# Minibinder variants against a ClbS/DfsB family protein

Target, a ClbS/DfsB family four-helix bundle protein from Bacillota: MQEYDSKEALIAAIQKAYTLFDKEFDDVPAEEINIRIKEVDRTPQEMLAYQLGWLNLILGWEQAELAGKKVITPSPDYKWNQLGPLYQQFYNEYRGYSLQDLRTLFKQSMEKWCAWLEQLSNEELFTANRRQWTVTNANWPLWKWVHINSVAPFKTFRAKLRKWKKHRP

Starting binder: LSEAQIAQLERILALLEALGDPELEEIARMIRRILRGGTPEDFYFIIYVVSNYVPGIEVDPDLQ

Predicted complex (target, then binder):
């Protein structure tokens, strides 16, 4: 996993990966965001809905824990063995939005994410067991959860979107 | 872990080892630990991680 020397380095990596991924939508026709191809597991609409769904869900876990509430992950309605139905809920929540609106929502969610990270101490970000919602057998500190829900998927989905653009009819 | 879950992890591990990317080595180590004695919860977590982290890998997030 990519290492970060500081909170600022992590935020810079997020902003770079976001910018490169978001830019790939510049040449996606707005009428084609729901076209499915066999080579890629998600449409352009589903790629944005997936990212929005996870970004909002993670922020919700953080907000609930800081308010002293019990956090049920991934959600009260879905268990970790039910991620397929959870993803369908994400896609359904963002159905009917234009590409321009989805990209605006994605930008706004990234602004909220980065503002959240700016308020964290290095201890909160880089030390394990500073959030109960992060606790698994992997013993991950918060920065790894941030990485796998931002930098990593933005690169992964950029590659998927480029493949979608290459293989669409 | 079920036989199907083990088979999926073994396929993912083989792909990660073939890629040889140093940034993926932590994920490969996690998979090896899960194969040695992990729980179903460990399986669902690592599938979620792989799906967000490794381009081009097809996974079944709900495999039982």
């Amino acid at each position: 996993m990519q290492e970060y020397d500081s909170k600022e380095a992590l935020i810079a990596a997020i902003q770079k990966a976001y910018t490169l991924f978001d830019k790939e939508f510049d040449d996606v026709p707005a009428e084609e965001i729901n076209i499915r191809i066999k080579e890629v597991d998600r449409t352009p609409q589903e790629m944005l809905a997936y990212q929005l769904g996870w970004l909002n869900l993670i922020l919700g876990w953080e907000q609930a824990e800081l308010a002293g509430k019990k956090v049920i992950t991934p959600s009260p309605d879905y268990k970790w063995n039910q991620l397929g139905p959870l993803y369908q809920q994400f896609y359904n929540e963002y159905r009917g939005y234009s590409l321009q609106d989805l990209r605006t929502l994605f930008k706004q969610s990234m602004e909220k994410w980065c503002a959240w990270l700016e308020q964290l101490s290095n201890e909160e970000l880089f030390t394990a067991n500073r959030r109960q919602w992060t606790v698994t057998n992997a013993n991950w500190p918060l920065w790894k959860w941030v990485h796998i829900n931002s930098v990593a998927p933005f690169k992964t989905f950029r590659a998927k979107l480029r493949k979608w653009k290459k293989h669409r009819p | 872990l079920s036989e199907a879950q083990i088979a999926q992890l073994e396929r993912i591990l083989a792909l990660l080892e073939a890629l040889g990317d140093p940034e993926l080595e932590e994920i490969a180590r996690m998979i090896r630990r899960i194969l040695r004695g992990g729980t179903p919860e460990d399986f669902y977590f690592i599938i979620y991680v792989v799906s967000n982290y490794v381009p081009g890998i097809e996974v079944d997030p709900d495999l039982q």

All structures here are modeled, and every effect on binding is a prediction rather than a measurement.

## E26→R + Y53→M

The E26→R + Y53→M variant is predicted to bind far worse than the parent sequence. Binder E26 forms a salt bridge with target K144, whereas arginine puts a like charge beside that lysine. At binder position 53, methionine keeps target M1 but trades H147 and A152 for I148. Repulsion is a plausible cause, though either replacement may contribute.

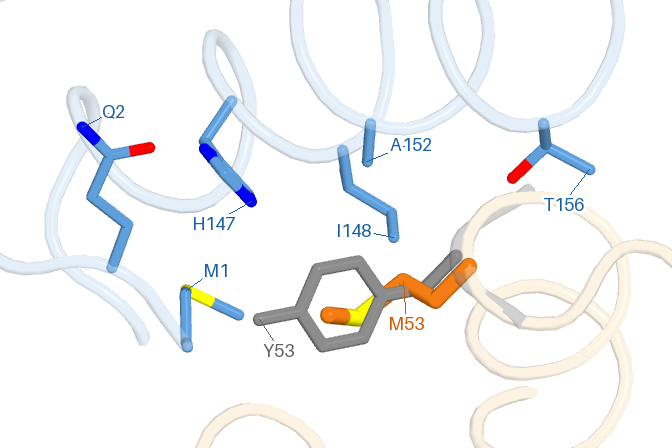
Y53→M near target M1, H147, I148 and A152, with the old side chain gray, the new one orange and target residues blue. Here and below, any dashes link polar atoms that lie close in one sampled model; the text follows the consensus of the predictions, so the two can differ.

## E26→R + S51→A

The modeled interface for E26→R + S51→A is far weaker than that of the parent sequence. No reliable binding arrangement emerges, so new contacts cannot be read. Binder S51 only grazes the target, which makes the repeated charge reversal near target K144 the likelier culprit.

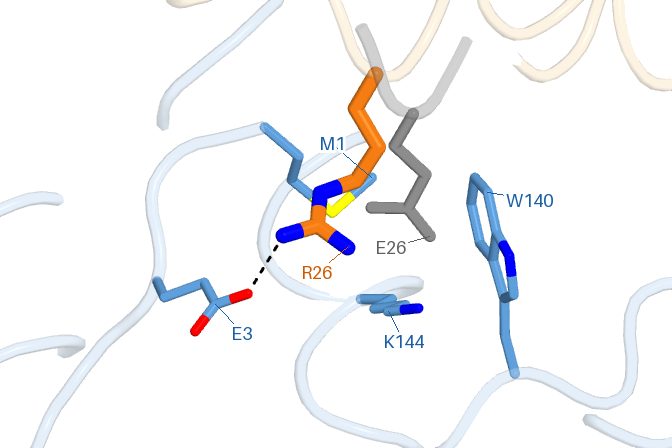
E26→R near target M1, E3, W140 and K144.

## Y48→S + V54→A

Changing the binder by Y48→S + V54→A brings a large predicted impairment. The model cannot place this variant with confidence. In the parent sequence, binder Y48 lies against target W54, W80 and I148 and hydrogen bonds to N149, while binder V54 hardly reaches the target. Serine is probably too small to stand in for the ring.

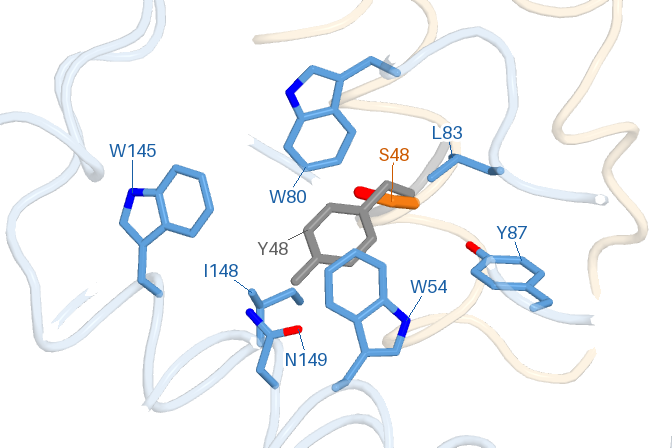
Y48→S near target W54, W80, I148 and N149.

## Y48→F + D62→Y

Predicted binding after Y48→F + D62→Y is reduced. Binder F48 keeps both target tryptophans and gains L83, but loses I148 and, lacking a hydroxyl, the bond to N149. In the binder's C-terminal loop, tyrosine gives up the hydrogen bonds from D62 to the backbone of target L83 and G84. Either loss could matter.

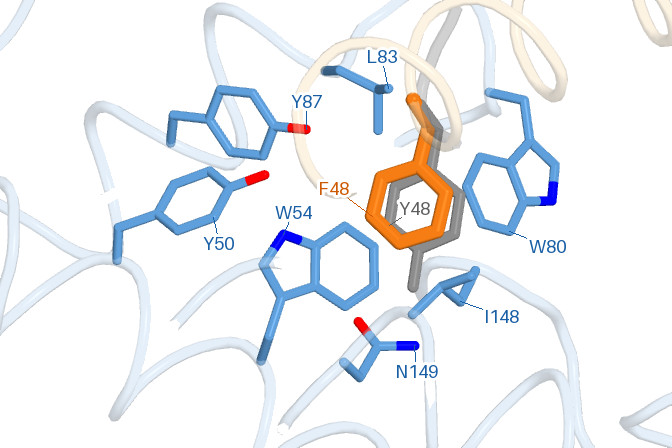
Y48→F near target W54, W80, L83 and N149.

## Y53→N

Affinity after Y53→N is expected to fall. On the binder's third helix, the tyrosine spans target M1, H147 and A152, while the short, polar asparagine reaches only A152. Binder V49 also loses target I148. Asparagine's low helix propensity may add to the cost.

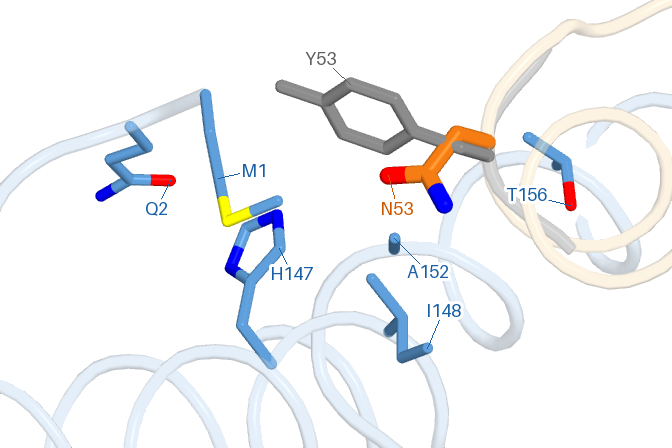
Y53→N near target M1, H147 and A152.

## E26→F + Y48→S

In the model, E26→F + Y48→S appears to compromise binding severely. Again there is no trustworthy placement. The pair removes both the acid facing target K144 and the ring facing target W54 and W80, and their costs cannot be separated.

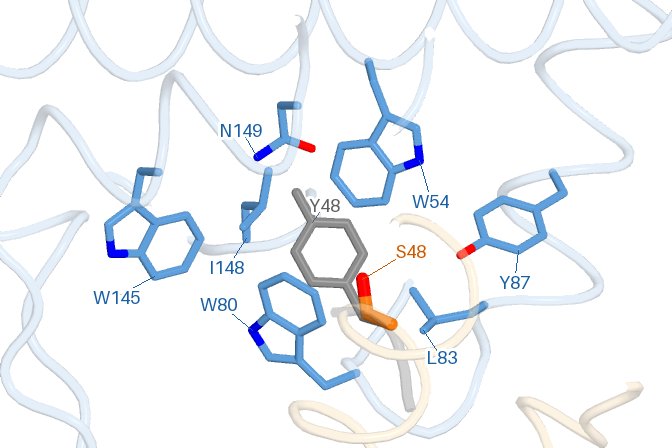
Y48→S near target W54, W80, L83 and I148.

## Y53→L

The Y53→L variant is predicted to bind better, and it becomes the parent sequence. Leucine only brushes target M1, H147, A152 and T156, so the contacts do not explain the gain. Unlike asparagine, leucine strongly favors a helix, which may help. The tyrosine ring seems dispensable here.

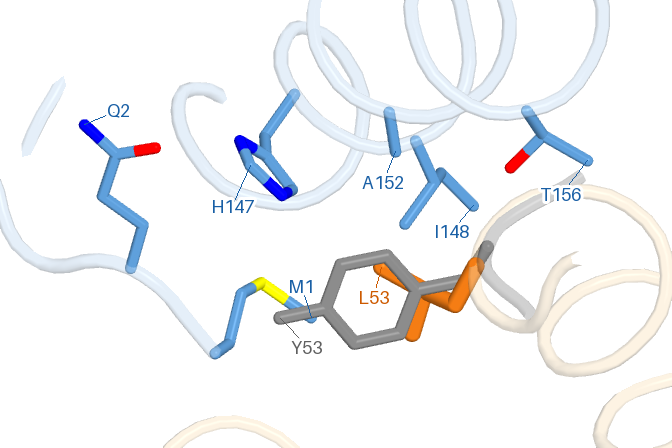
Y53→L near target M1, H147, A152 and T156.

## N52→R + L53→E

The modeled interface for N52→R + L53→E is stronger than that of the parent sequence, and both replacements carry forward. Binder R52 retains asparagine's hydrogen bonds to target Y50, I148 and T156 and adds one to N149. Its long side chain also settles against target W54, I148 and N149. Binder E53 hydrogen bonds to target H147 and rests on I148.

Both residues combine a nonpolar stem with a polar tip, which plausibly suits this mixed surface. Neither can take the credit alone.

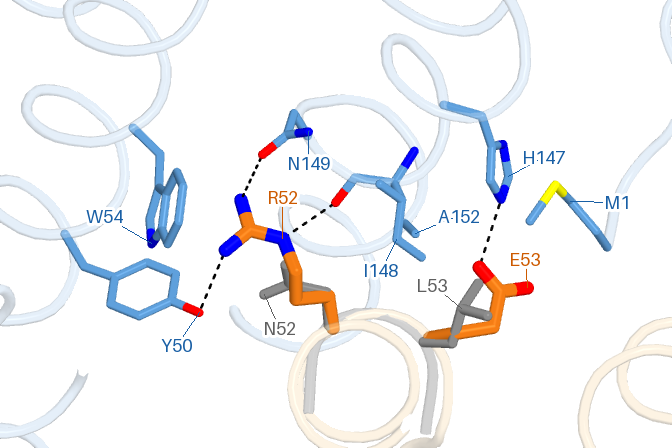
N52→R + L53→E near target Y50, W54, H147, I148 and N149.

## Y44→F + E53→Y

With the binder changed by Y44→F + E53→Y, a large impairment is predicted. Binder F44 meets target W80 and N81 just as tyrosine does. Binder Y53 returns to target M1, H147 and A152, but forfeits glutamate's hydrogen bond to H147 and its contact with I148. The contacts point toward position 53, without clearing position 44.

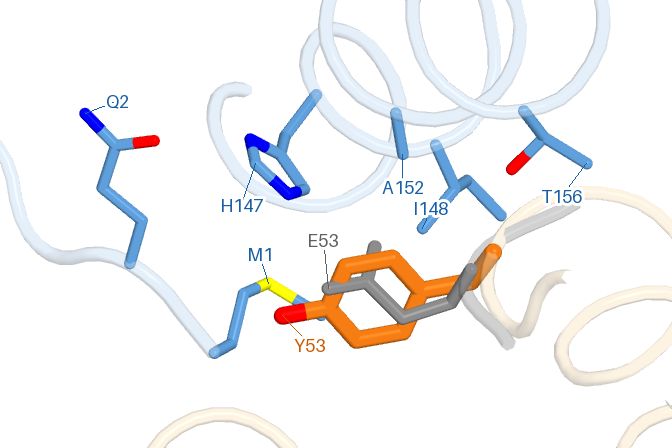
E53→Y near target M1, H147, I148 and A152.

## Y48→F + P55→D

Computed binding after Y48→F + P55→D is improved, making this the new parent sequence. Binder F48 stays against target W54, W80 and L83 but loses W145, I148 and the N149 hydrogen bond. Binder D55, in the loop after the third helix, only skims target T156 and A159.

These contacts offer no clear reason for the gain. Y48→F fares worse earlier alongside D62→Y, but here binder D62 is intact and R52 bonds to target N149, perhaps making the hydroxyl unnecessary.

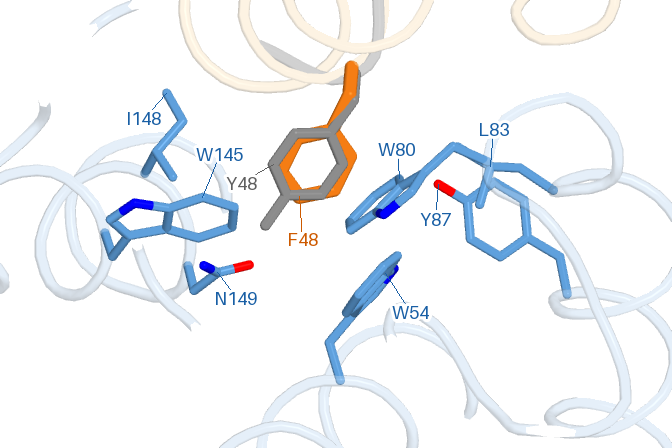
Y48→F near target W54, W80, L83, W145 and N149.

## R52→Y + E53→Q

Predicted affinity after R52→Y + E53→Q drops sharply. Binder Y52 turns toward target R42, F157 and K160, abandoning W54, I148 and N149. Binder Q53 keeps target I148 but loses the hydrogen bond to H147. A new salt bridge from binder D55 to target K160 does not compensate, suggesting that the lost contacts matter more.

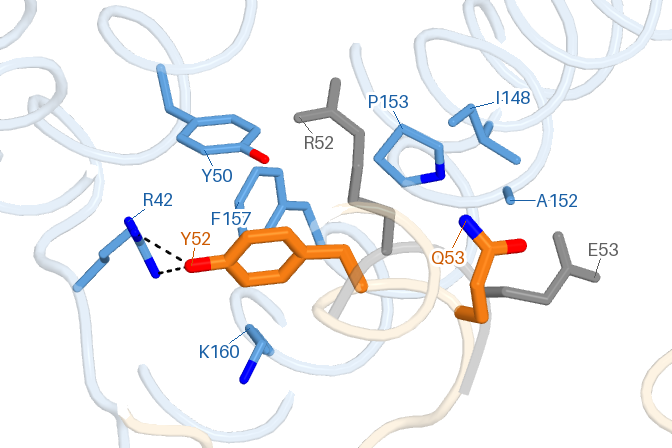
R52→Y + E53→Q near target R42, Y50, I148, F157 and K160.

## E26→I + V49→I

According to the model, E26→I + V49→I appears to weaken binding. Binder I49 meets the same target residues as valine, W140 and I148, so its extra bulk finds no new partner. Binder I26 cannot form the salt bridge to target K144. That loss is the likelier cause, consistent with the other replacements of E26.

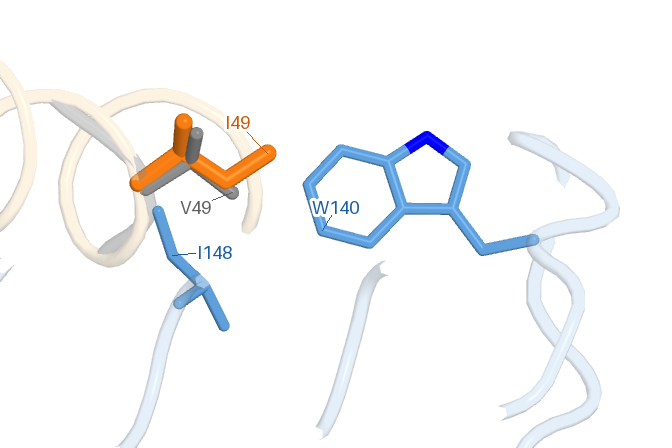
V49→I near target W140 and I148.

## F48→V + D62→N

The F48→V + D62→N variant is predicted to bind far worse than the parent sequence. Valine falls short of target W54 and W80, echoing the concern with serine at this position. Binder N62 keeps the hydrogen bond to target G84 but loses the one to L83, along with packing against N81, Q82 and L83. Both sites probably suffer.

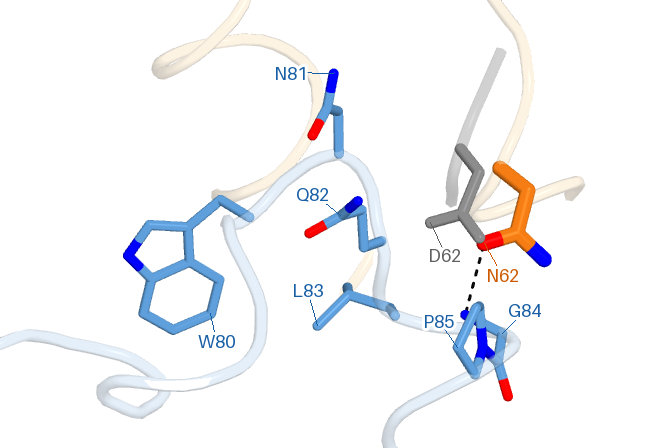
D62→N near target N81, Q82, L83 and G84.

## F45→I + R52→K

The computed interface for F45→I + R52→K is weaker than that of the parent sequence. Binder F45 nestles among target T136, A138, W140 and W145, whereas isoleucine leaves that pocket and touches W80. Binder K52 preserves much of arginine's packing and its bond to target N149, but not the hydrogen bonds to Y50 and the I148 backbone. The ring and the guanidinium group may both be missed.

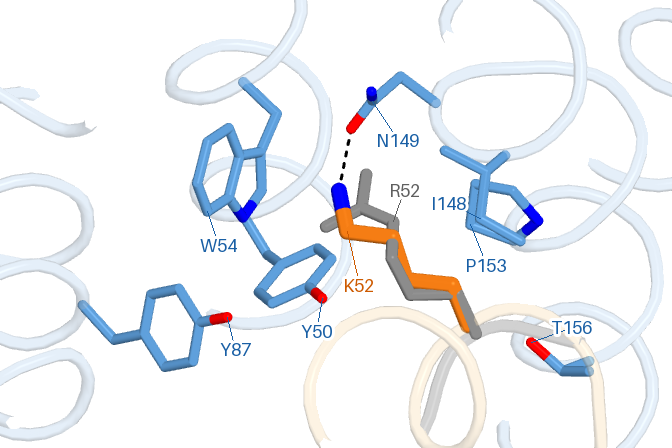
R52→K near target Y50, W54, I148 and N149.

## R33→K + S51→I

Changing the binder by R33→K + S51→I is expected to impair binding. Binder position 33 has no lasting target contact with either side chain, and I51 only grazes target Y50, Y87, T156 and F157. Neighboring binder R52 stops packing against target N149, but other contacts are gained, so the cause is unclear.

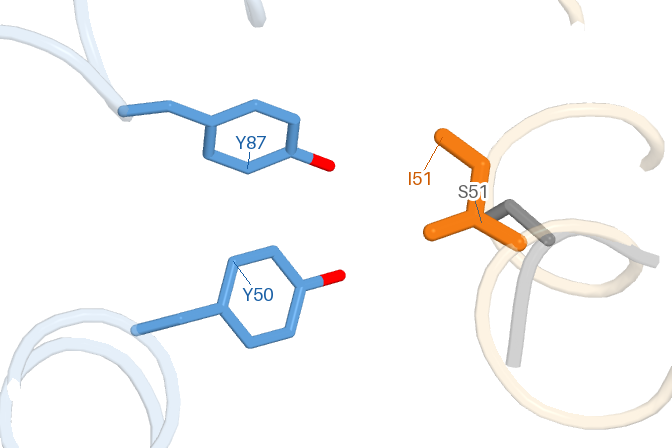
S51→I near target Y50 and Y87.

## D55→Y

Predicted binding after D55→Y is essentially unchanged, and the parent sequence keeps D55. Tyrosine lies against target T156, A159 and K160, where aspartate makes only glancing contact. The added packing brings no evident benefit, suggesting that this loop position is tolerant.

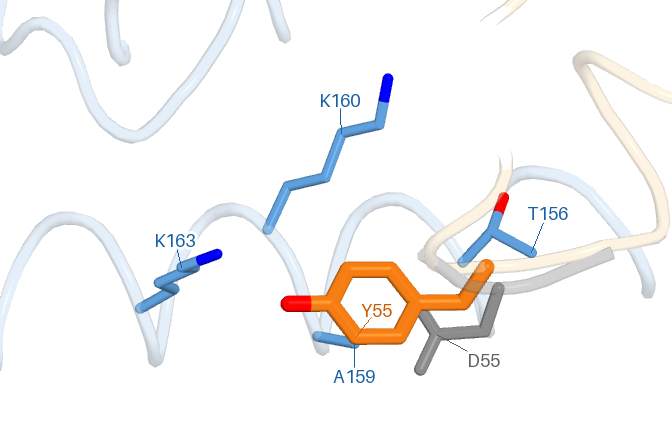
D55→Y near target T156, A159 and K160.

## Final design

The best design carries Y48→F + N52→R + Y53→E + P55→D relative to the start. It is predicted to bind far better than the starting binder, with a confidently modeled interface.

Final binder: LSEAQIAQLERILALLEALGDPELEEIARMIRRILRGGTPEDFYFIIFVVSREVDGIEVDPDLQ

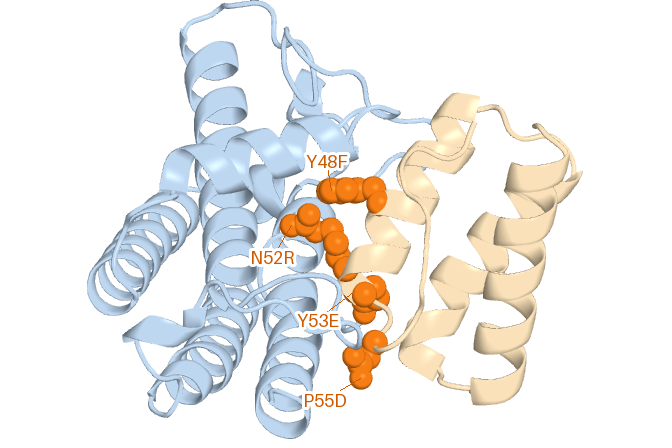
The whole final complex, with the target pale blue, the binder pale orange and side chains that differ from the start as orange spheres.

## What this target wants from a binder

The predictions favor a third helix that presents aromatic rings to the target's tryptophans: binder F45 against W140 and W145, and binder F48 against W54 and W80. Binder Y44 and V49 extend this packing, and M30 joins from the second helix. Further along, they favor long side chains with polar tips: binder R52 reaching target Y50, I148 and N149, and binder E53 bonding to target H147.

They also favor acids on the flanks, with binder E26 paired to target K144 and binder D62 bonded to the backbone of target L83 and G84. Binder E23 and D42 hydrogen bond to target M1 and N137, but are never varied. Position 55 accepts aspartate or tyrosine about equally.

The predictions disfavor a positive or nonpolar residue at binder position 26, nonaromatic residues at 45 and 48, asparagine or tyrosine at 53, and replacing R52 or D62. Most of these lessons come from paired replacements, so the share of each position remains an inference.